The target is the molybdopterin synthase sulfur carrier subunit of Alteromonas sp. KUL49.

Target sequence: MLVIKTFAQVREVSGEGELEFSLDAHKTIADVLLSLKAKNDKWALALDGTVICAKNQQLCTPDTPIAAGDEVAFFPPVTGG

Starting nanobody, numbered sequentially along the chain: QVQLVETGGGLVQAGGSLRLSCAASGRTFSLYVMAWFRQAPGTEREFVALILNYGMPLYADSVKGRFVISRDNDKNMAYLQMNSLKSEDTAIYYCGAGKNFEGYDPDYLKRQDYWGQGTQVTVSS

This is the structural model for those sequences.
Amino acid sequence: MLVIKTFAQVREVSGEGELEFSLDAHKTIADVLLSLKAKNDKWALALDGTVICAKNQQLCTPDTPIAAGDEVAFFPPVTGG
Amino acid sequence: QVQLVETGGGLVQAGGSLRLSCAASGRTFSLYVMAWFRQAPGTEREFVALILNYGMPLYADSVKGRFVISRDNDKNMAYLQMNSLKSEDTAIYYCGAGKNFEGYDPDYLKRQDYWGQGTQVTVSS
């Protein structure tokens, strides 16, 4: 199992700030993003823009490998305007 | 304009703890990314931790699990709780504030729009 955390508009639009996610055949964060986008219209919309990833509270990229017990966060950029 | 003032530095035994505080003056604190950096003599300033305005924390690998960053937007404060301190944590610690965080950019983690003056942390064995 993975723990998925979301913040700001990713959390607000998806409606889910934290969820458990089955690892299954997912190998990278990009695989998780594809599954979440396919989950329902709220997730597809929440992840439609620029989304930043972190694994275990360290900044990473979507090609980052994942393992059972990992925490993966999705959140938007912070812009001054 | 934002002015940042660090407090809470000092001398501590290895294995001990310190809590650093960063008081921010000015308007719109709740919009800034707050960060801590440190610099030991003869080294470049290095990233320690940051916390986005909506509360997502990120850490350098060297401090993850030992340090905890937090913020209180009502009080215009950012904090760094430093536990299990080691001699290699000895440095001047700087509070930083940034208007933007746009993802991975190695230079972005080294730049802040505003800096404090720094507070010395010394860890003795």

All structures and effects on binding described here come from a prediction model, not from experiments.

Step 1. With V33W/Y54L, the binder is predicted to bind far worse, and no reliable pose emerges. In the parent (the best design so far), Val33 in CDR1 rests on target Val78. Tyr54 in CDR2 contacts target Phe7, Ala8, Phe75, Pro76 and Val78, and hydrogen-bonds to the Pro76 backbone. Leucine cannot make that bond and tryptophan may crowd Val78, but the two effects cannot be separated.

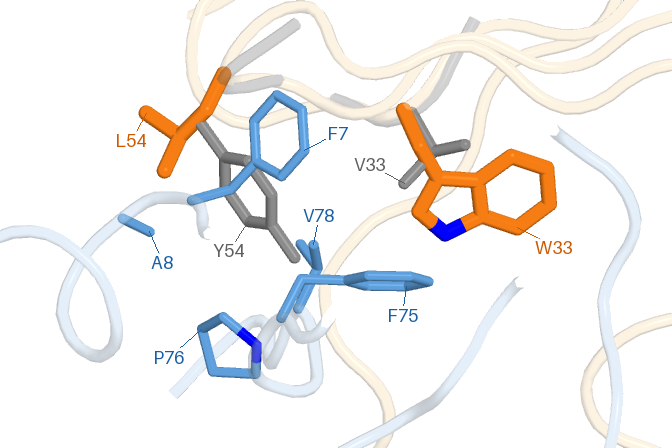
V33W/Y54L on the parent's pose near target Phe7, Phe75 and Val78, with old side chains gray, new ones orange and target residues blue. Here and below, any dashes link polar atoms that lie close in one sampled model; a bond that most other predictions lack is treated as absent in the text.

Step 2. Relative to the parent, L58N seems to strongly disfavor complex formation, leaving the model without a dependable pose. Leu58 in CDR2 lies against target Gln57, Gln58 and Leu59. Asparagine is similar in size but polar, so this spot probably needs a hydrophobic surface.

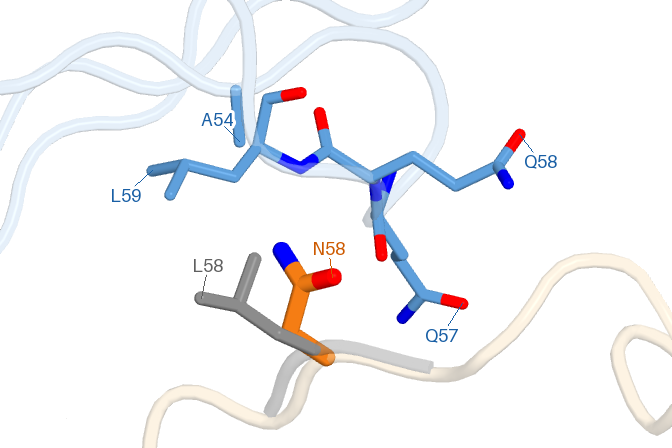
L58N on the parent's pose, with target Gln57, Gln58 and Leu59.

Step 3. The sequence containing F101I is modelled as binding much more loosely, with no convincing placement. Phe101 in CDR3 contacts target Ile52, Leu59 and Val78 and shares a backbone hydrogen bond with Val78. Isoleucine is also hydrophobic, but its shorter, branched shape likely cannot span this patch.

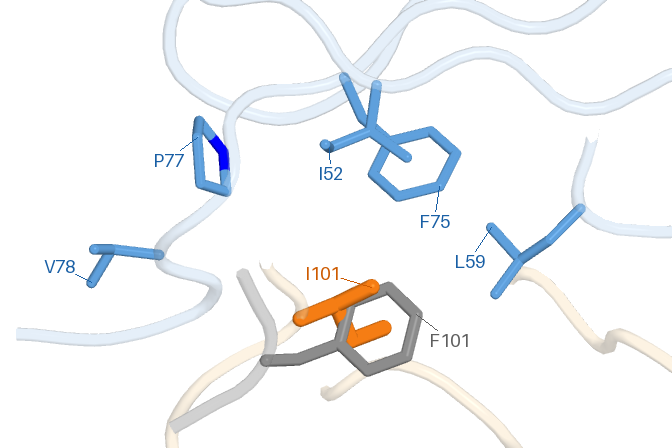
F101I with target Ile52, Leu59 and Val78.

Step 4. In the prediction, the E102Y variant binds more strongly and becomes the parent. Glu102 in CDR3 only grazes target Ile52, Pro77 and Val78, whereas tyrosine settles against target Thr79. An uncharged ring plausibly suits this largely nonpolar stretch better than a carboxylate does.

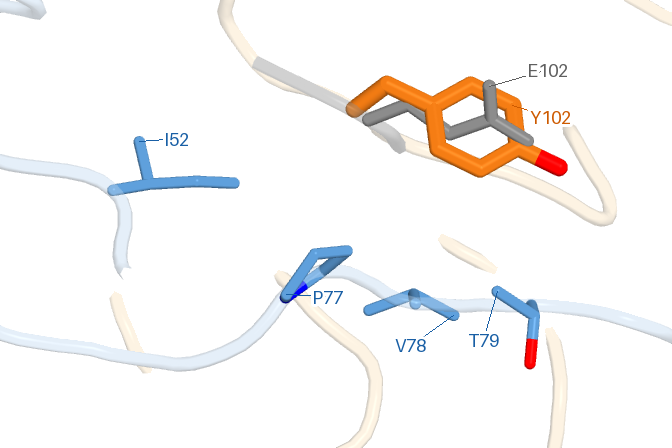
E102Y with target Pro77, Val78 and Thr79.

Step 5. If Y102F is made, predicted binding is far worse. The ring trades target Thr79 for Pro77, and binder Tyr104 picks up target Thr61. Only a hydroxyl is removed, which suggests that it matters, but no hydrogen bond from it is seen and the contacts do not explain so large a drop.

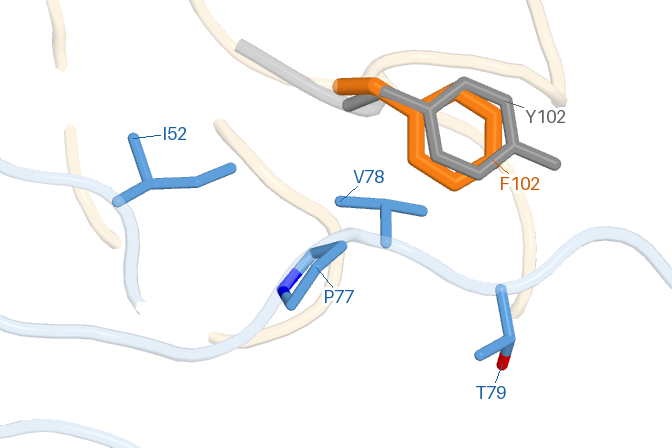
Y102F with target Pro77 and Thr79.

Step 6. Y59I is predicted to favor complex formation and is carried forward. Either residue at this CDR2 position touches target Gln57 and forms a backbone-to-backbone hydrogen bond with it. Binder Pro57 now also reaches Gln57, while binder Leu58 loses target Phe75 and binder Lys64 stops resting on target Gln58. The smaller, β-branched side chain may help the strand settle, though these shifts give no clear explanation.

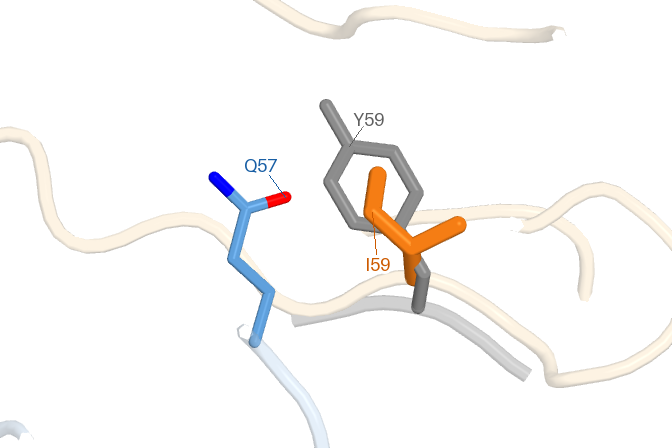
Y59I with target Gln57.

Step 7. The N53Y/Y102A sequence is expected to bind much more loosely, and its pose is uncertain. In the parent, Asn53 in CDR2 contacts target Val78, while Tyr102 now only brushes target Ile52 and Pro77 through Thr79. Added bulk at 53, the missing ring at 102, or both could be responsible.

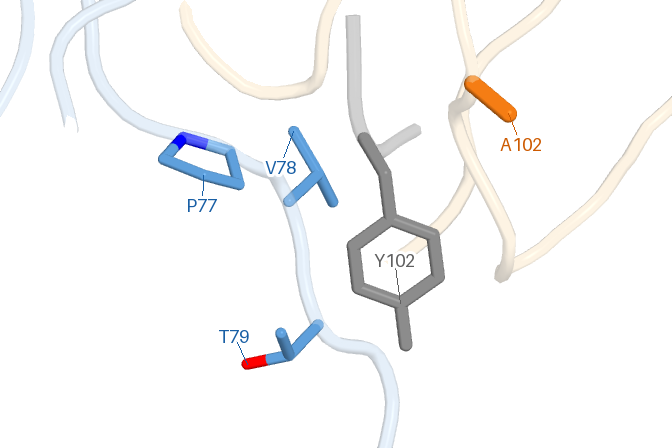
Y102A on the parent's pose, with target Pro77, Val78 and Thr79.

Step 8. The L52R/Y54F variant appears far weaker than the parent in the model, which cannot place it reliably. Leu52 in CDR2 sits on target Phe75 and Val78, an unwelcoming place for a charge. Phenylalanine at 54 keeps the ring but lacks the hydroxyl that bonds to target Pro76. Either mutation could account for the loss.

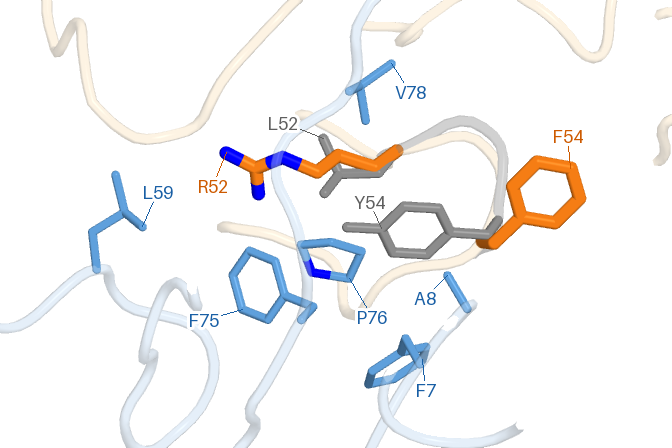
L52R/Y54F on the parent's pose, with target Phe7, Phe75, Pro76 and Val78.

Step 9. With K99R/N100E, the binder is predicted to bind better, and both CDR3 mutations enter the parent. Lys99 bonds to target Gly80 through its main chain, whereas Arg99 reaches the Gly80 backbone with its side chain. Asn100 also bonds to that backbone, but Glu100 merely skims target Val78 through Gly80. Binder Tyr102 gains target Pro77, and binder Tyr104 now lies against target Cys60 and hydrogen-bonds to its backbone. The benefit may come from reseating the loop, and neither mutation can be credited alone.

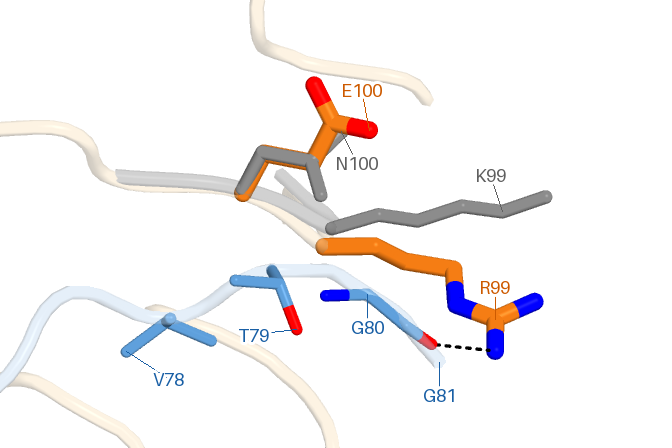
K99R/N100E with target Val78, Thr79 and Gly80.

Step 10. R99M/F101M strongly disfavors complex formation in the model. Met99 loses the hydrogen bond to target Gly80. Met101 keeps target Leu59 and Val78, including the backbone bond, but gives up Ile52, which binder Tyr104 takes over. Binder Asn53 also leaves Val78. As in step 3, a flexible or smaller aliphatic group may be a poor substitute for the ring at 101, although the lost bond at 99 could matter as much.

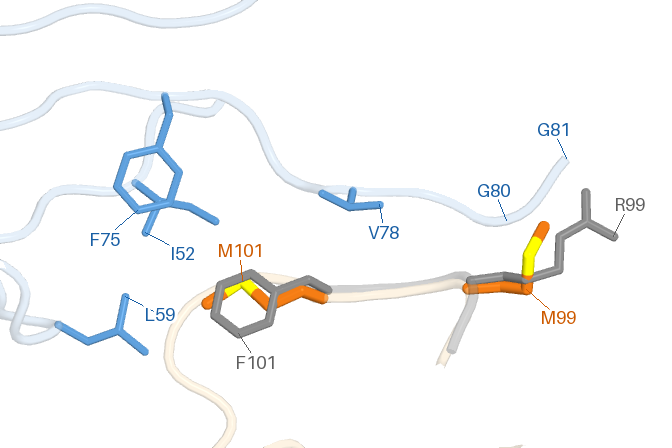
R99M/F101M with target Ile52, Leu59, Val78 and Gly80.

Step 11. The sequence containing L52Y/Y102K has much looser predicted binding. Tyr52 still meets target Phe75 and Val78, but Lys102 makes no lasting contact in place of those with target Pro77 and Thr79. Binder Phe101 loses target Ile52 and Leu59, and binder Asn53 loses Val78. The larger ring at 52 may displace its neighbors, or CDR3 may slip without Tyr102.

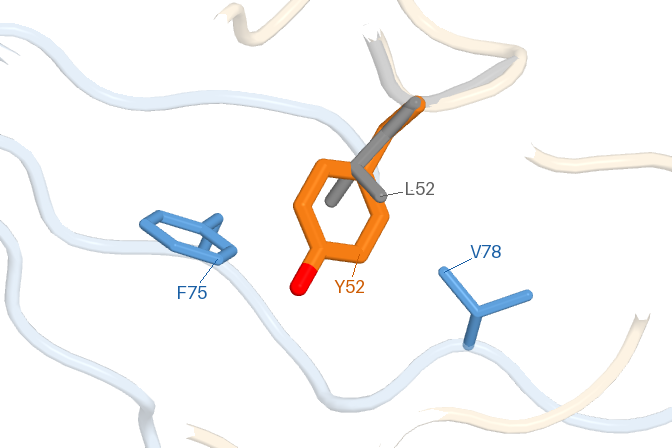
L52Y with target Phe75 and Val78.

Step 12. The I59Y variant is computed to bind less strongly than the parent. This reversal of step 6 preserves the position's own contacts with target Gln57. Binder Leu58 regains target Phe75, but binder Pro57 loses Gln57 and binder Tyr104 loses both its packing and its hydrogen bond at target Cys60. Isoleucine is thus preferred in two backgrounds, probably through its effect on the surrounding residues.

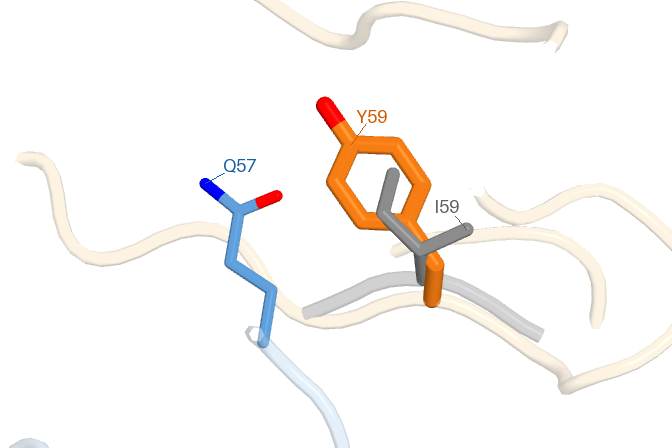
I59Y with target Gln57.

Step 13. If L52M/M56F is made, binding is expected to be far worse. Phe56 in CDR2 keeps the methionine's contacts with target Phe7, Ala73 and Phe75 and adds Ala54 and Gln57. Binder Lys64 gains a hydrogen bond to the target Asn56 backbone, and binder Glu100 meets target Thr79. However, binder Met52, Asn53 and Tyr54 all lose target Val78, and Tyr54 no longer rests on Pro76. New peripheral contacts apparently cannot make up for a loosened grip around Val78, whichever mutation causes it.

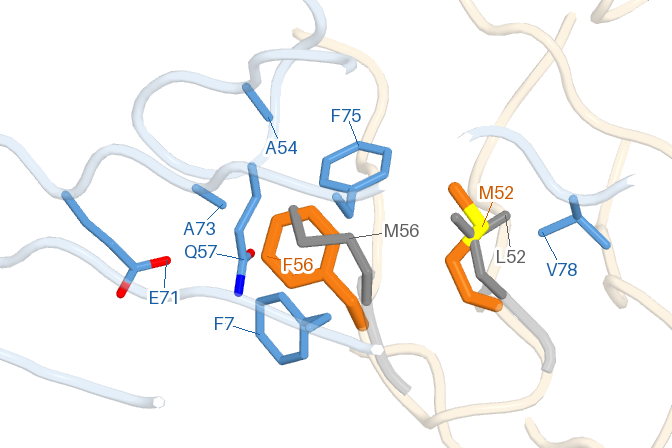
L52M/M56F with target Phe7, Ala73, Phe75 and Val78.

Step 14. Y54M is predicted to strongly disfavor complex formation and yields no trustworthy pose. This isolates position 54, where methionine offers neither a flat ring for the target surface around Phe7 and Phe75 nor a hydroxyl for the Pro76 backbone. Losing Tyr54 may therefore have been enough to explain steps 1 and 8.

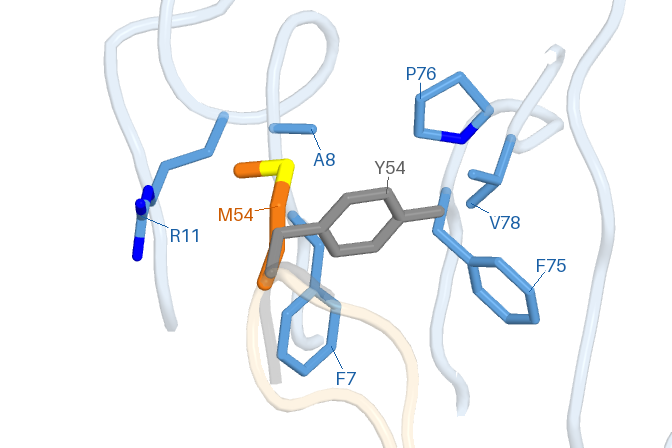
Y54M on the parent's pose, with target Phe7, Phe75 and Pro76.

Step 15. The E100P sequence is modelled as binding much more loosely, without a well-defined complex. Glu100 has little contact with target Val78 through Gly80, so lost side-chain packing is an unlikely cause. Proline restricts the backbone and may distort CDR3 between Arg99 and Phe101, which both hydrogen-bond to the target.

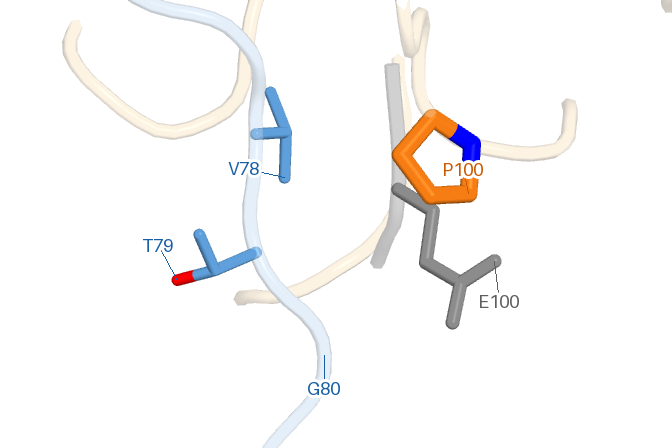
E100P with target Val78, Thr79 and Gly80.

Step 16. The Y54R/Y108P variant is predicted to bind far less strongly, again with no reliable pose. Arginine replaces the ring at 54 with a charged chain beside target Phe7 and Phe75. Tyr108 in CDR3 only brushes target Leu59, but proline could reshape the loop. The result fits the other replacements of Tyr54 without isolating either mutation.

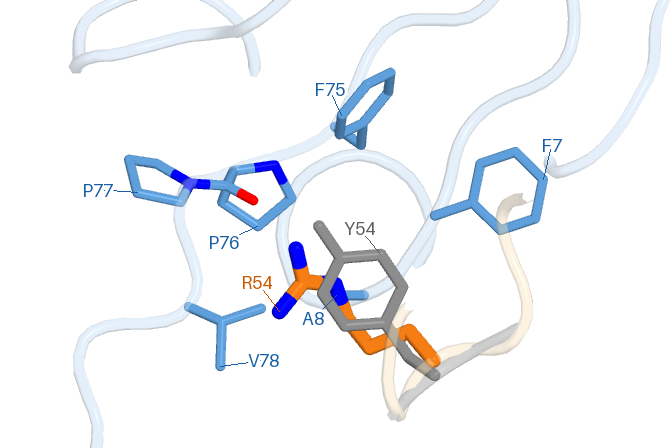
Y54R on the parent's pose, with target Phe7, Phe75 and Pro76.

The best design overall is the one from step 9, carrying Y59I/K99R/N100E/E102Y. Its predicted binding is far better than that of the starting nanobody, and its interface is modelled with confidence.

Final sequence: QVQLVETGGGLVQAGGSLRLSCAASGRTFSLYVMAWFRQAPGTEREFVALILNYGMPLIADSVKGRFVISRDNDKNMAYLQMNSLKSEDTAIYYCGAGREFYGYDPDYLKRQDYWGQGTQVTVSS

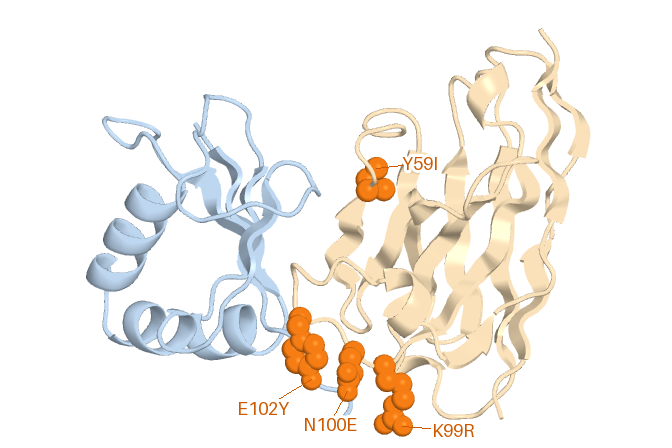
The final complex, with the target pale blue, the binder pale orange and the side chains that differ from the start as orange spheres.

The predictions favor a binder that surrounds target Val78 and covers the hydrophobic surfaces nearby. Binder Tyr54 supplies a ring for target Phe7 and Phe75 and a hydrogen bond to the Pro76 backbone. Binder Phe101 spans target Ile52, Leu59 and Val78, and binder Leu58 provides a nonpolar side chain against target Gln57 through Leu59. Binder Val33, Leu52, Asn53 and Met56 complete this core and seem best left as they are, although they were changed only in pairs of mutations.

Around the core, the predictions favor isoleucine over tyrosine at binder position 59, tyrosine at 102 beside target Pro77 and Thr79, and Arg99 with Glu100, an arrangement in which Arg99 bonds to target Gly80 and Tyr104 to target Cys60. They argue against replacing Tyr54, Phe101 or Tyr102, making position 58 polar, placing proline at 100, or gaining outer contacts at the expense of those on target Val78.